# Changing a nanobody against a Bifidobacterium nucleotidyltransferase family protein

The target is a nucleotidyltransferase family protein from Bifidobacterium.

Target sequence: MTIKLDNGKLASIVKQYGVAELYVFGSVARDEALPDSDVDLLYRLKPGATLGMLSRQQLIDDLQHLFGREVSLLSYDSLIRHAQKSRASRMFLEHITPDLIRIV

Starting nanobody, numbered sequentially rather than by an antibody scheme: QVQLQESGGGLVQPGGSLRLSCAASGSISSINSMGWYRQAPGKQREQVATIASSGTTNYADSVKGRFTISRDNAKNTVYLQMNSLKPEDTAVYYCNALLQDSSGYLLLSWGQGTQVTVSS

A model of the two together, with the target as the first chain:
């Protein structure tokens, strides 16, 4: 069992920051994570929502408290845009896509 | 506690069929989604098919048209019908479930895996 989250706290975070979609990927999503592994997360915001630098750090902090671990947070829309222009970003997106598990 | 139990794996000739089953049991309030994944020797685990509580399905390109995912909500069970099997489908198949337990937690749970071998 790789994930156990307080669903009420997750719902509150989603509402506070305008998160439309949230995915787990990487070793946690593949059931291959070590106990100290970071949780890799991919997010998409609701139309019209934005995150400034401070709000993005606050979201990371809240997710770290929710998961009880360090969190790596990436924007799904940003990754898609970069994949159109960069071989490295395209290869990364292709690598993680089979892992994606949508939790929001 | 929640447990997932796979069944239906085995040895089959190319072109053959198998049907996998995975039953979730325990203190479950609802199941958001269930899925089938596979891991071949030396490779990372990859998504094969998923099914949401709405009935929406997704498939890996490599299995579209050959595999069908379905579920029985009354039994908290997911199935994978695998037709036209190829040697490259050889792998351990795992089911998972994203679910809410009776205590208000969101859980991602995995089964133990079932071996599928496609060999002439």
């Amino acid at each position: 069992m790789t994930i156990k989250l307080d669903n009420g706290k997750l719902a509150s975070i989603v509402k506070q920051y305008g998160v439309a979609e949230l995915y787990v990927f990487g070793s946690v999503a593949r059931d291959e994570a070590l106990p100290d592994s970071d949780v890799d997360l991919l997010y998409r915001l609701k139309p019209g929502a934005t995150l400034g630098m401070l709000s993005r750090q606050q979201l990371i902090d809240d997710l770290q408290h929710l998961f009880g671990r360090e969190v790596s947070l990436l924007s799904y829309d940003s990754l898609i845009r970069h994949a159109q222009k960069s071989r490295a970003s395209r290869m990364f997106l292709e690598h993680i896509t089979p892992d994606l598990i949508r939790i929001v | 506690q929640v447990q997932l139990q796979e069944s239906g794996g085995g040895l089959v000739q190319p072109g053959g069929s198998l049907r996998l089953s995975c039953a979730a049991s325990g203190s479950i309030s609802s199941i958001n989604s269930m899925g089938w994944y596979r891991q071949a020797p030396g490779k990372q685990r990859e998504q094969v098919a998923t099914i949401a509580s709405s009935g929406t399905t997704n498939y890996a390109d490599s299995v579209k048209g050959r595999f069908t995912i379905s579920r029985d909500n009354a039994k908290n069970t997911v199935y994978l019908q695998m037709n036209s099997l190829k040697p490259e489908d050889t792998a351990v198949y795992y089911c998972n479930a994203l679910l809410q337990d009776s205590s208000g937690y969101l859980l991602l749970s995995w089964g133990q895996g079932t071996q599928v071998t496609v060999s002439s």

All structures here are predicted, and the binding outcomes are computed from them, not measured.

1. The first mutant makes two changes in the binder's CDR3 loop, Leu98Glu and Tyr105Arg. In the starting design, our first reference, Leu98 rests against target Ile103, and Tyr105 lies along target Lys4, Leu5 and Asp6. With both changes, binding is expected to fall far below the reference. No reliable pose emerges. Adding charges at two packing positions may be the cause, though their effects cannot be separated.

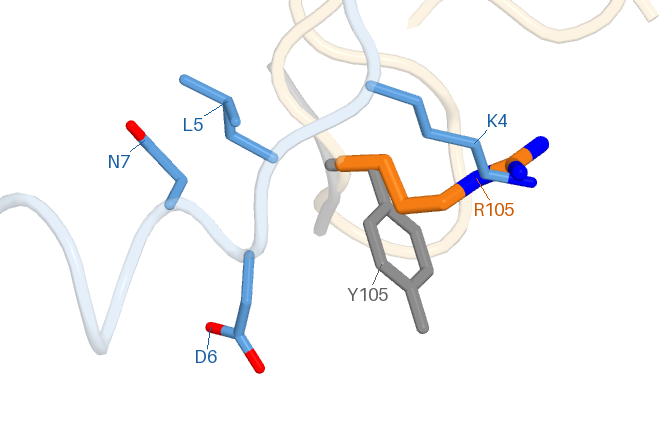
Tyr105Arg, with the old side chain in gray, the new one in orange, and target Lys4, Leu5, Asp6 and Asn7 in blue. Dashes in these pictures mark polar contacts in a single prediction; the description keeps to bonds found in a majority of the models.

2. Asn32Lys changes a CDR1 residue that has no consistent contact with the target. Predicted binding: far down against the reference. The model cannot place this binder with confidence, and with no contact to lose at this position, the interface offers no clear explanation.

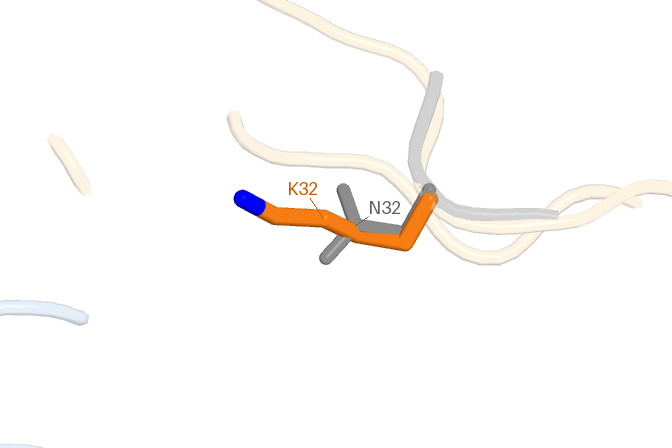
Asn32Lys, with no target residue close enough to draw.

3. Tyr105Asn swaps the binder's ring over target Lys4, Leu5 and Asp6 for a small amide. Owing to this change, the modelled complex weakens sharply, and its arrangement becomes uncertain. Asparagine is probably too short and polar to cover that stretch as a broad aromatic face does.

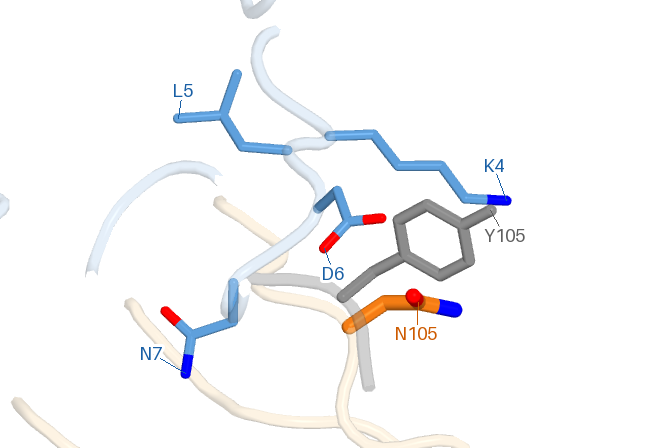
Tyr105Asn beside target Lys4, Leu5, Asp6 and Asn7.

4. Ser109Leu replaces a CDR3 serine that only grazes target Met1. With leucine there, binding is expected to increase, and this mutant becomes the reference. Leu109 packs against target Thr2, while the binder's neighbouring Trp110 gains a hydrogen bond to the backbone of target Ala29 and contact with target Ile101. The larger nonpolar side chain may help seat this end of the loop.

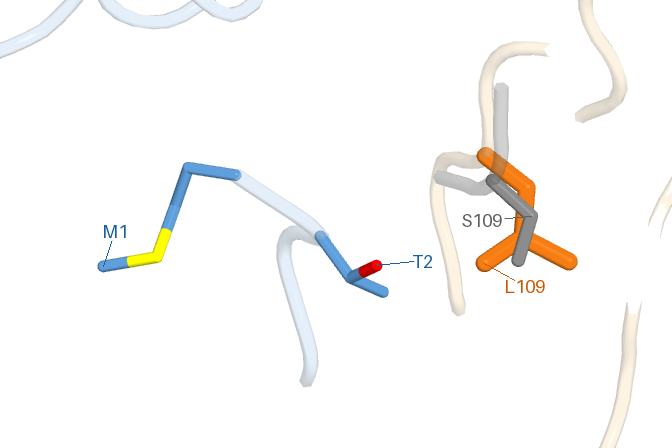
Ser109Leu with target Met1 and Thr2.

5. Leu98Asp and Tyr105Phe alter the binder's contact with target Ile103 and its ring over target Lys4 to Asp6. Computed binding: far below the reference, with no dependable pose. Phenylalanine removes only a hydroxyl, whereas aspartate puts a charge by a hydrophobic side chain. That makes Asp98 the likelier cause, although this pair alone cannot establish it.

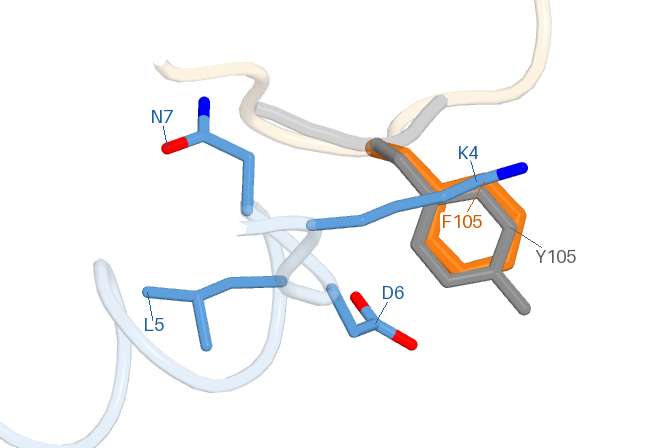
Tyr105Phe with target Lys4, Leu5, Asp6 and Asn7.

6. Tyr105Val, Leu106Val and Leu107Phe rewrite the middle of CDR3. Tyr105 covers target Lys4 to Asp6, Leu106 pairs its backbone with target Leu5 and touches Asn7, and Leu107 meets target Lys4. Together the changes greatly weaken the predicted complex, leaving its geometry unresolved. The two short valines may give up too much packing, but the phenylalanine could also contribute.

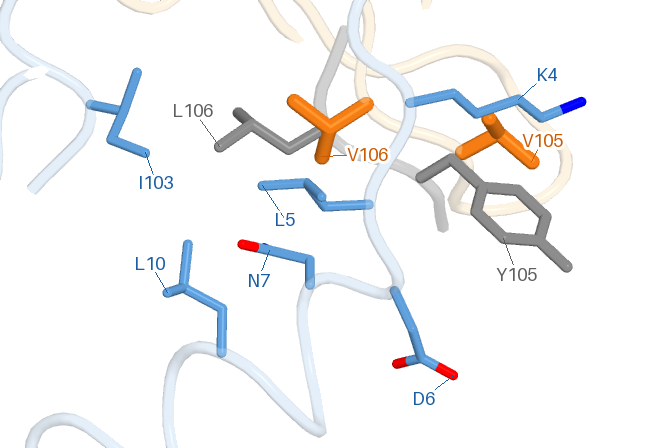
Leu106Val and Tyr105Val near target Lys4 to Asn7, Leu10 and Ile103.

7. Leu106Trp enlarges the binder residue that hydrogen-bonds to the backbone of target Leu5 and leans on Asn7. Binding is expected to drop steeply relative to the reference. No convincing placement is found, perhaps because the bulky indole cannot fit while the two backbones stay paired.

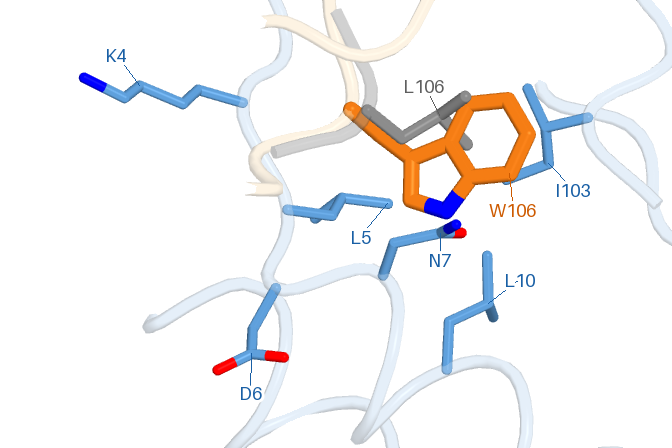
Leu106Trp near target Lys4 to Asn7, Leu10 and Ile103.

8. This mutant combines Asn32Lys in CDR1 with Gln100Ile in CDR3. Asn32 has no steady partner, and Gln100 hydrogen-bonds to target Asn7. Predicted binding: up, making this the new reference. Ile100 now packs against target Asn7, and Lys32 brushes target Ile103. Binder Leu106 and Leu107 also gain packing with target Leu5 and Met1, respectively, suggesting a snugger loop. Since Asn32Lys alone fared badly, its effect seems to depend on its surroundings, which now include Ile100 and Leu109.

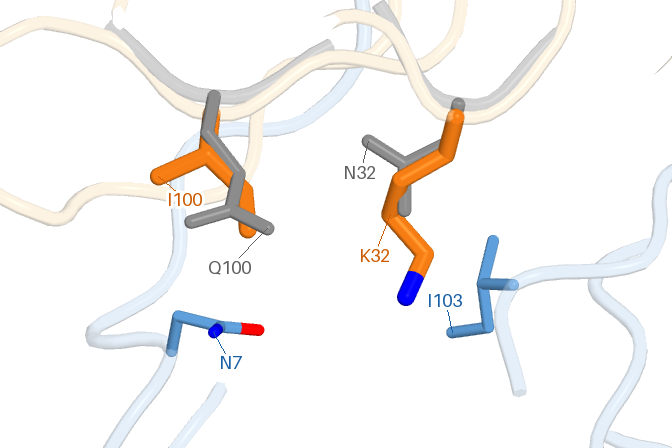
Gln100Ile and Asn32Lys with target Asn7 and Ile103.

9. Leu108Tyr changes a CDR3 residue that forms backbone hydrogen bonds with target Thr2 and Ile3 and nestles against both, along with Ile101. As a result, the modelled complex becomes much weaker and has no trustworthy pose. The space between the target's isoleucines probably suits leucine better than a long, rigid ring with a polar tip.

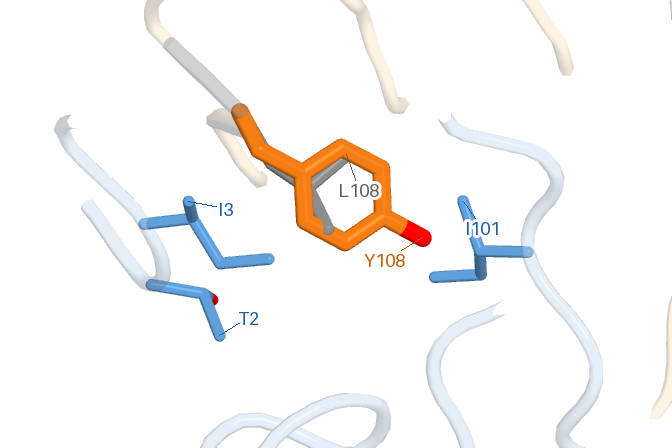
Leu108Tyr with target Thr2, Ile3 and Ile101.

10. Leu98Val, Gly104Asp and Leu109Tyr arrive together in CDR3. Leu98 touches target Ile103, Gly104 makes a backbone hydrogen bond with target Asn7, and Leu109 now rests on target Met1. With all three, binding is expected to increase, and the mutant takes over as the reference. Val98 and Tyr109 keep those partners, while Asp104 adds a side-chain hydrogen bond to target Asn7. Elsewhere, binder Lys32 and Tyr37 gain bonds to the backbones of target Ile103 and Leu100, and binder Gln44 to target His95. These may outweigh the contacts that binder Leu106 loses with target Asn7, and Trp110 with target Thr2 and Asp31. No single change can take the credit.

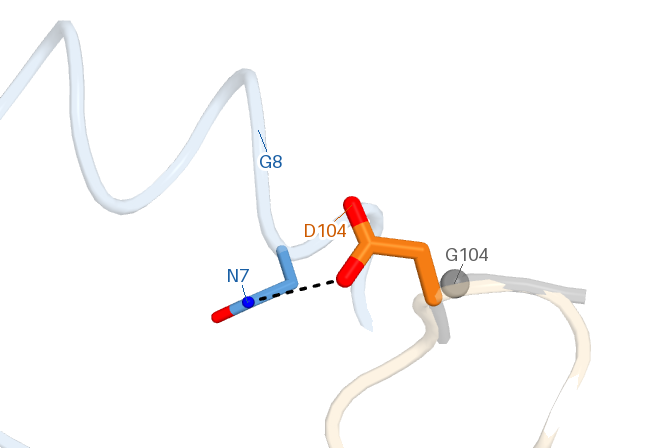
Gly104Asp with target Asn7 and Gly8.

11. Next come Asn96Lys, Leu108Gly and Tyr109Pro, all in CDR3. Asn96 just reaches target Ile101, Leu108 pairs with the target backbone and contacts Ile3 and Ile101, and Tyr109 sits against target Met1. Computed binding: sharply down from the reference. The binder finds no settled position. Glycine removes a hydrophobic side chain, proline constrains the backbone and lysine adds a charge near an isoleucine, so any of them could be responsible.

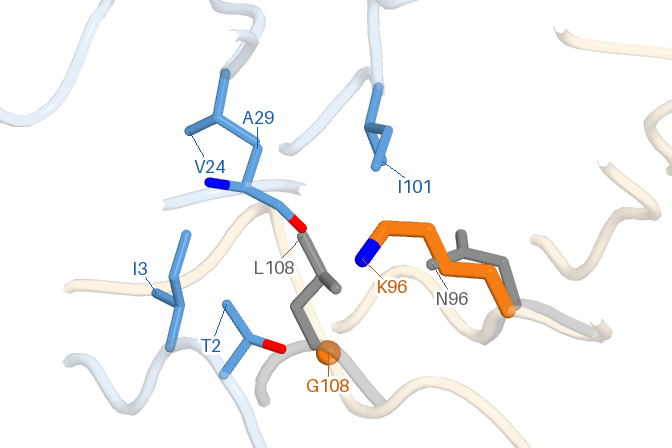
Leu108Gly and Asn96Lys near target Thr2, Ile3, Val24, Ala29 and Ile101.

12. Leu108Pro acts alone on the binder residue that bonds to the backbone of target Thr2 and Ile3 and packs against Ile3 and Ile101. The predicted complex weakens greatly as a result. The pose shifts, with binder Lys32 and Ser33 reaching target Asn7 and Arg102, and Pro108 keeps only its contact with target Ile101. Proline has no backbone NH to donate, which likely helps undo the strand pairing.

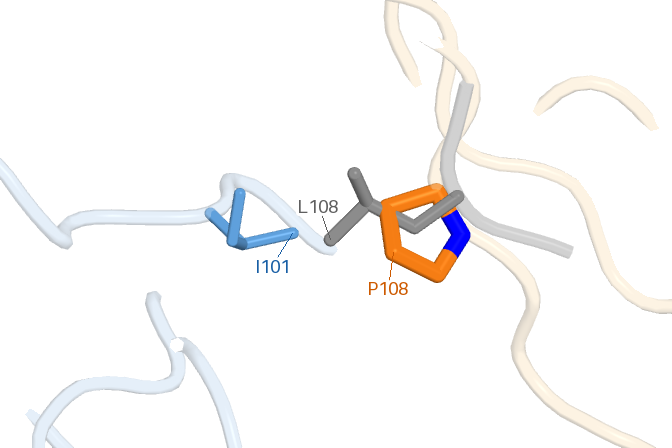
Leu108Pro with target Ile101.

13. Asp104Ser changes the binder residue that holds target Asn7 through both backbone and side chain. Binding is expected to stay about level, and the reference keeps Asp104. Ser104 retains only the backbone bond, while binder Leu106 regains contact with target Asn7. The aspartate's extra bond therefore seems either minor or easily compensated.

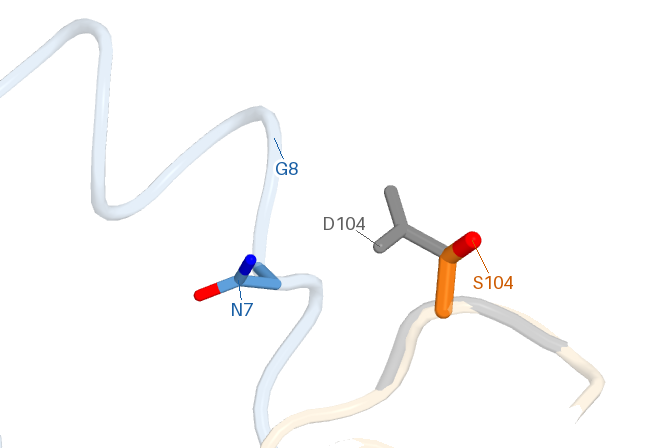
Asp104Ser with target Asn7 and Gly8.

14. Leu106Ser and Leu107Tyr replace adjacent binder leucines, the first touching target Leu5 and Ile103, the second target Met1 and Lys4. Predicted binding: far down against the reference. Ser106 keeps the backbone bond to target Leu5 and adds a hydrogen bond to Asn7, but loses the hydrophobic packing. Tyr107 lies against target Thr2 and Lys4. The new polar bond may be poor payment for the lost packing, though neither change is tested alone.

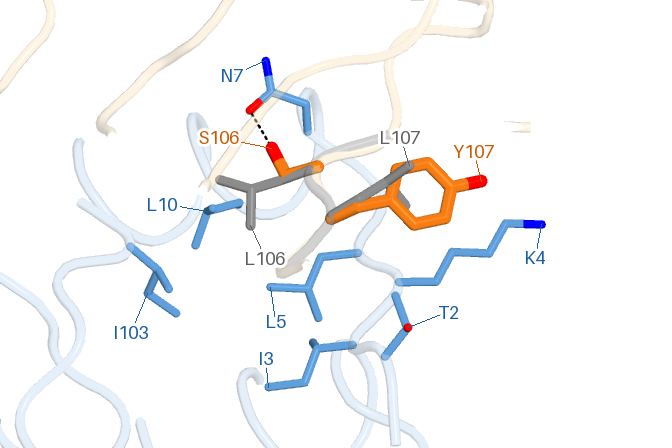
Leu106Ser and Leu107Tyr with target Thr2 to Leu5, Asn7, Leu10 and Ile103.

15. Asp104Phe and Leu107Ile alter the binder's hydrogen-bonding partner for target Asn7 and its leucine against target Met1 and Lys4. Owing to the pair, the modelled complex is much weaker. Phe104 keeps only the backbone bond, Ile107 touches only target Lys4, and binder Gln44, Arg45 and Leu106 all lose some packing. The bulky ring, isoleucine's branching near the backbone, or both may disturb how the loop sits.

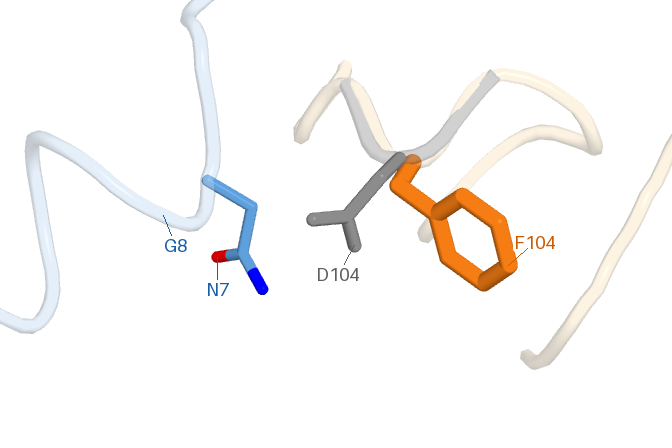
Asp104Phe with target Asn7 and Gly8.

16. Tyr105Phe, now by itself, removes the hydroxyl from the binder's ring over target Lys4, Leu5 and Asp6. Binding is expected to roughly match the reference, which stays as it is. Phe105 covers the same residues, so the ring appears to matter more than the hydroxyl. This also points toward Leu98Asp as the problem in mutant 5, although the surrounding sequence differs.

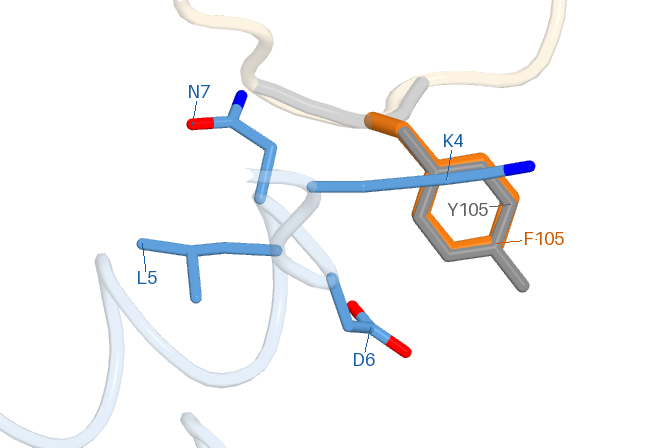
Tyr105Phe beside target Lys4, Leu5, Asp6 and Asn7.

17. Leu106Phe puts a ring where the binder's leucine meets target Leu5 and Ile103. Computed binding: down from the reference. Phe106 keeps those contacts and the backbone bond, and also reaches target Asn7 and Leu10. However, binder Lys32 loses its hydrogen bond to target Ile103, and binder Val98 its packing there. The larger residue seems to gain contacts at its neighbours' expense, consistent with the steeper predicted fall for tryptophan.

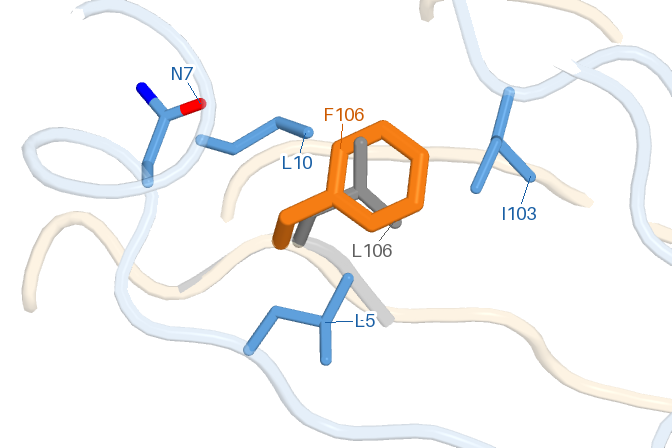
Leu106Phe with target Leu5, Asn7, Leu10 and Ile103.

18. This mutant carries Asn96Gln, Asp104Asn and Leu108Tyr. Asn96 skims target Ile101, Asp104 bonds to target Asn7, and Leu108 engages target Thr2, Ile3 and Ile101. With these changes, the predicted complex weakens severely. Gln96 packs against target Ile101, and Asn104 preserves the bonds to target Asn7. Tyr108 holds target Ile3 and bonds to the backbone of Val28, but lets go of Thr2 and Ile101. Given mutant 9, the tyrosine is the leading suspect.

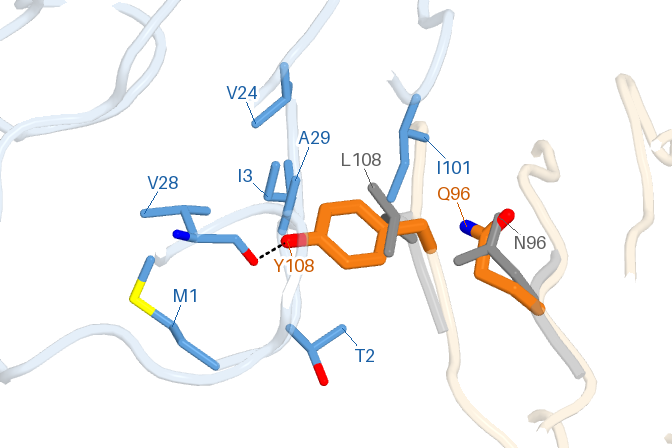
Leu108Tyr and Asn96Gln with target Met1 to Ile3, Val24, Val28, Ala29 and Ile101.

19. Lys32Gly removes the CDR1 side chain that hydrogen-bonds to the backbone of target Ile103. Binding is expected to decrease relative to the reference. Gly32 makes no lasting contact, and binder Gln44 loses contacts with target His95, although binder Ser33 gains a bond to the backbone of target Arg102. Lysine's reach appears useful in this setting, even though the starting design did not tolerate it.

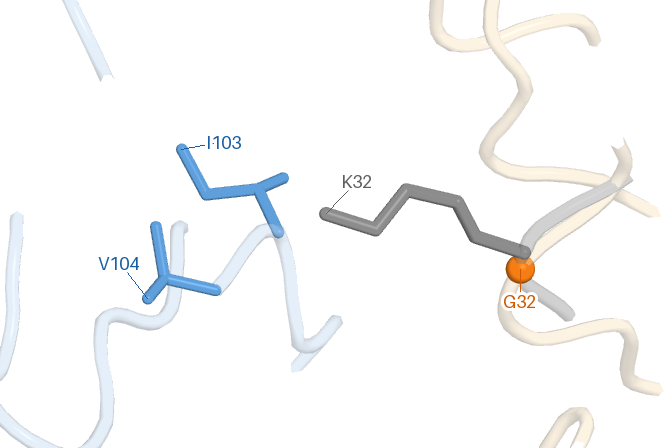
Lys32Gly with target Ile103 and Val104.

The best design overall is mutant 10, which differs from the start by Asn32Lys, Leu98Val, Gln100Ile, Gly104Asp and Ser109Tyr. It is predicted to bind far better than the starting nanobody, with a confidently modelled interface.

Final sequence: QVQLQESGGGLVQPGGSLRLSCAASGSISSIKSMGWYRQAPGKQREQVATIASSGTTNYADSVKGRFTISRDNAKNTVYLQMNSLKPEDTAVYYCNAVLIDSSDYLLLYWGQGTQVTVSS

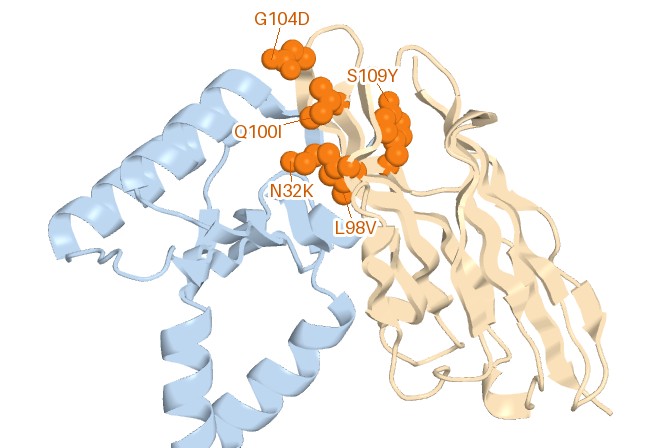
The final complex, with the target in pale blue, the binder in pale orange and the side chains that differ from the start as orange spheres.

Against this target, the predictions favor a CDR3 that runs along the N-terminal strand, with binder positions 104, 106 and 108 making backbone hydrogen bonds between target Thr2 and Asn7. Leucine is preferred at both 106, facing target Leu5 and Ile103, and 108, facing target Ile3 and Ile101. Position 105 does best with an aromatic ring, either tyrosine or phenylalanine, while 104 accepts aspartate or serine. Leu107 is worth keeping, though it was only ever changed alongside other residues.

Around that core, the favored binder has aliphatic residues at 98 and 100, leucine or tyrosine at 109 and, with this CDR3, lysine at 32. Its framework residues Tyr37, Gln44, Arg45, Gln47 and Trp110 extend the interface to target Ala29, Arg30, Glu32, His95, Pro98, Leu100 and Ile101. The predictions argue against large rings at 106, tyrosine or proline at 108, small residues at 105 and, probably, acidic residues at 98. An added contact is unlikely to pay off if it costs the backbone pairing or the close hydrophobic fit beside it.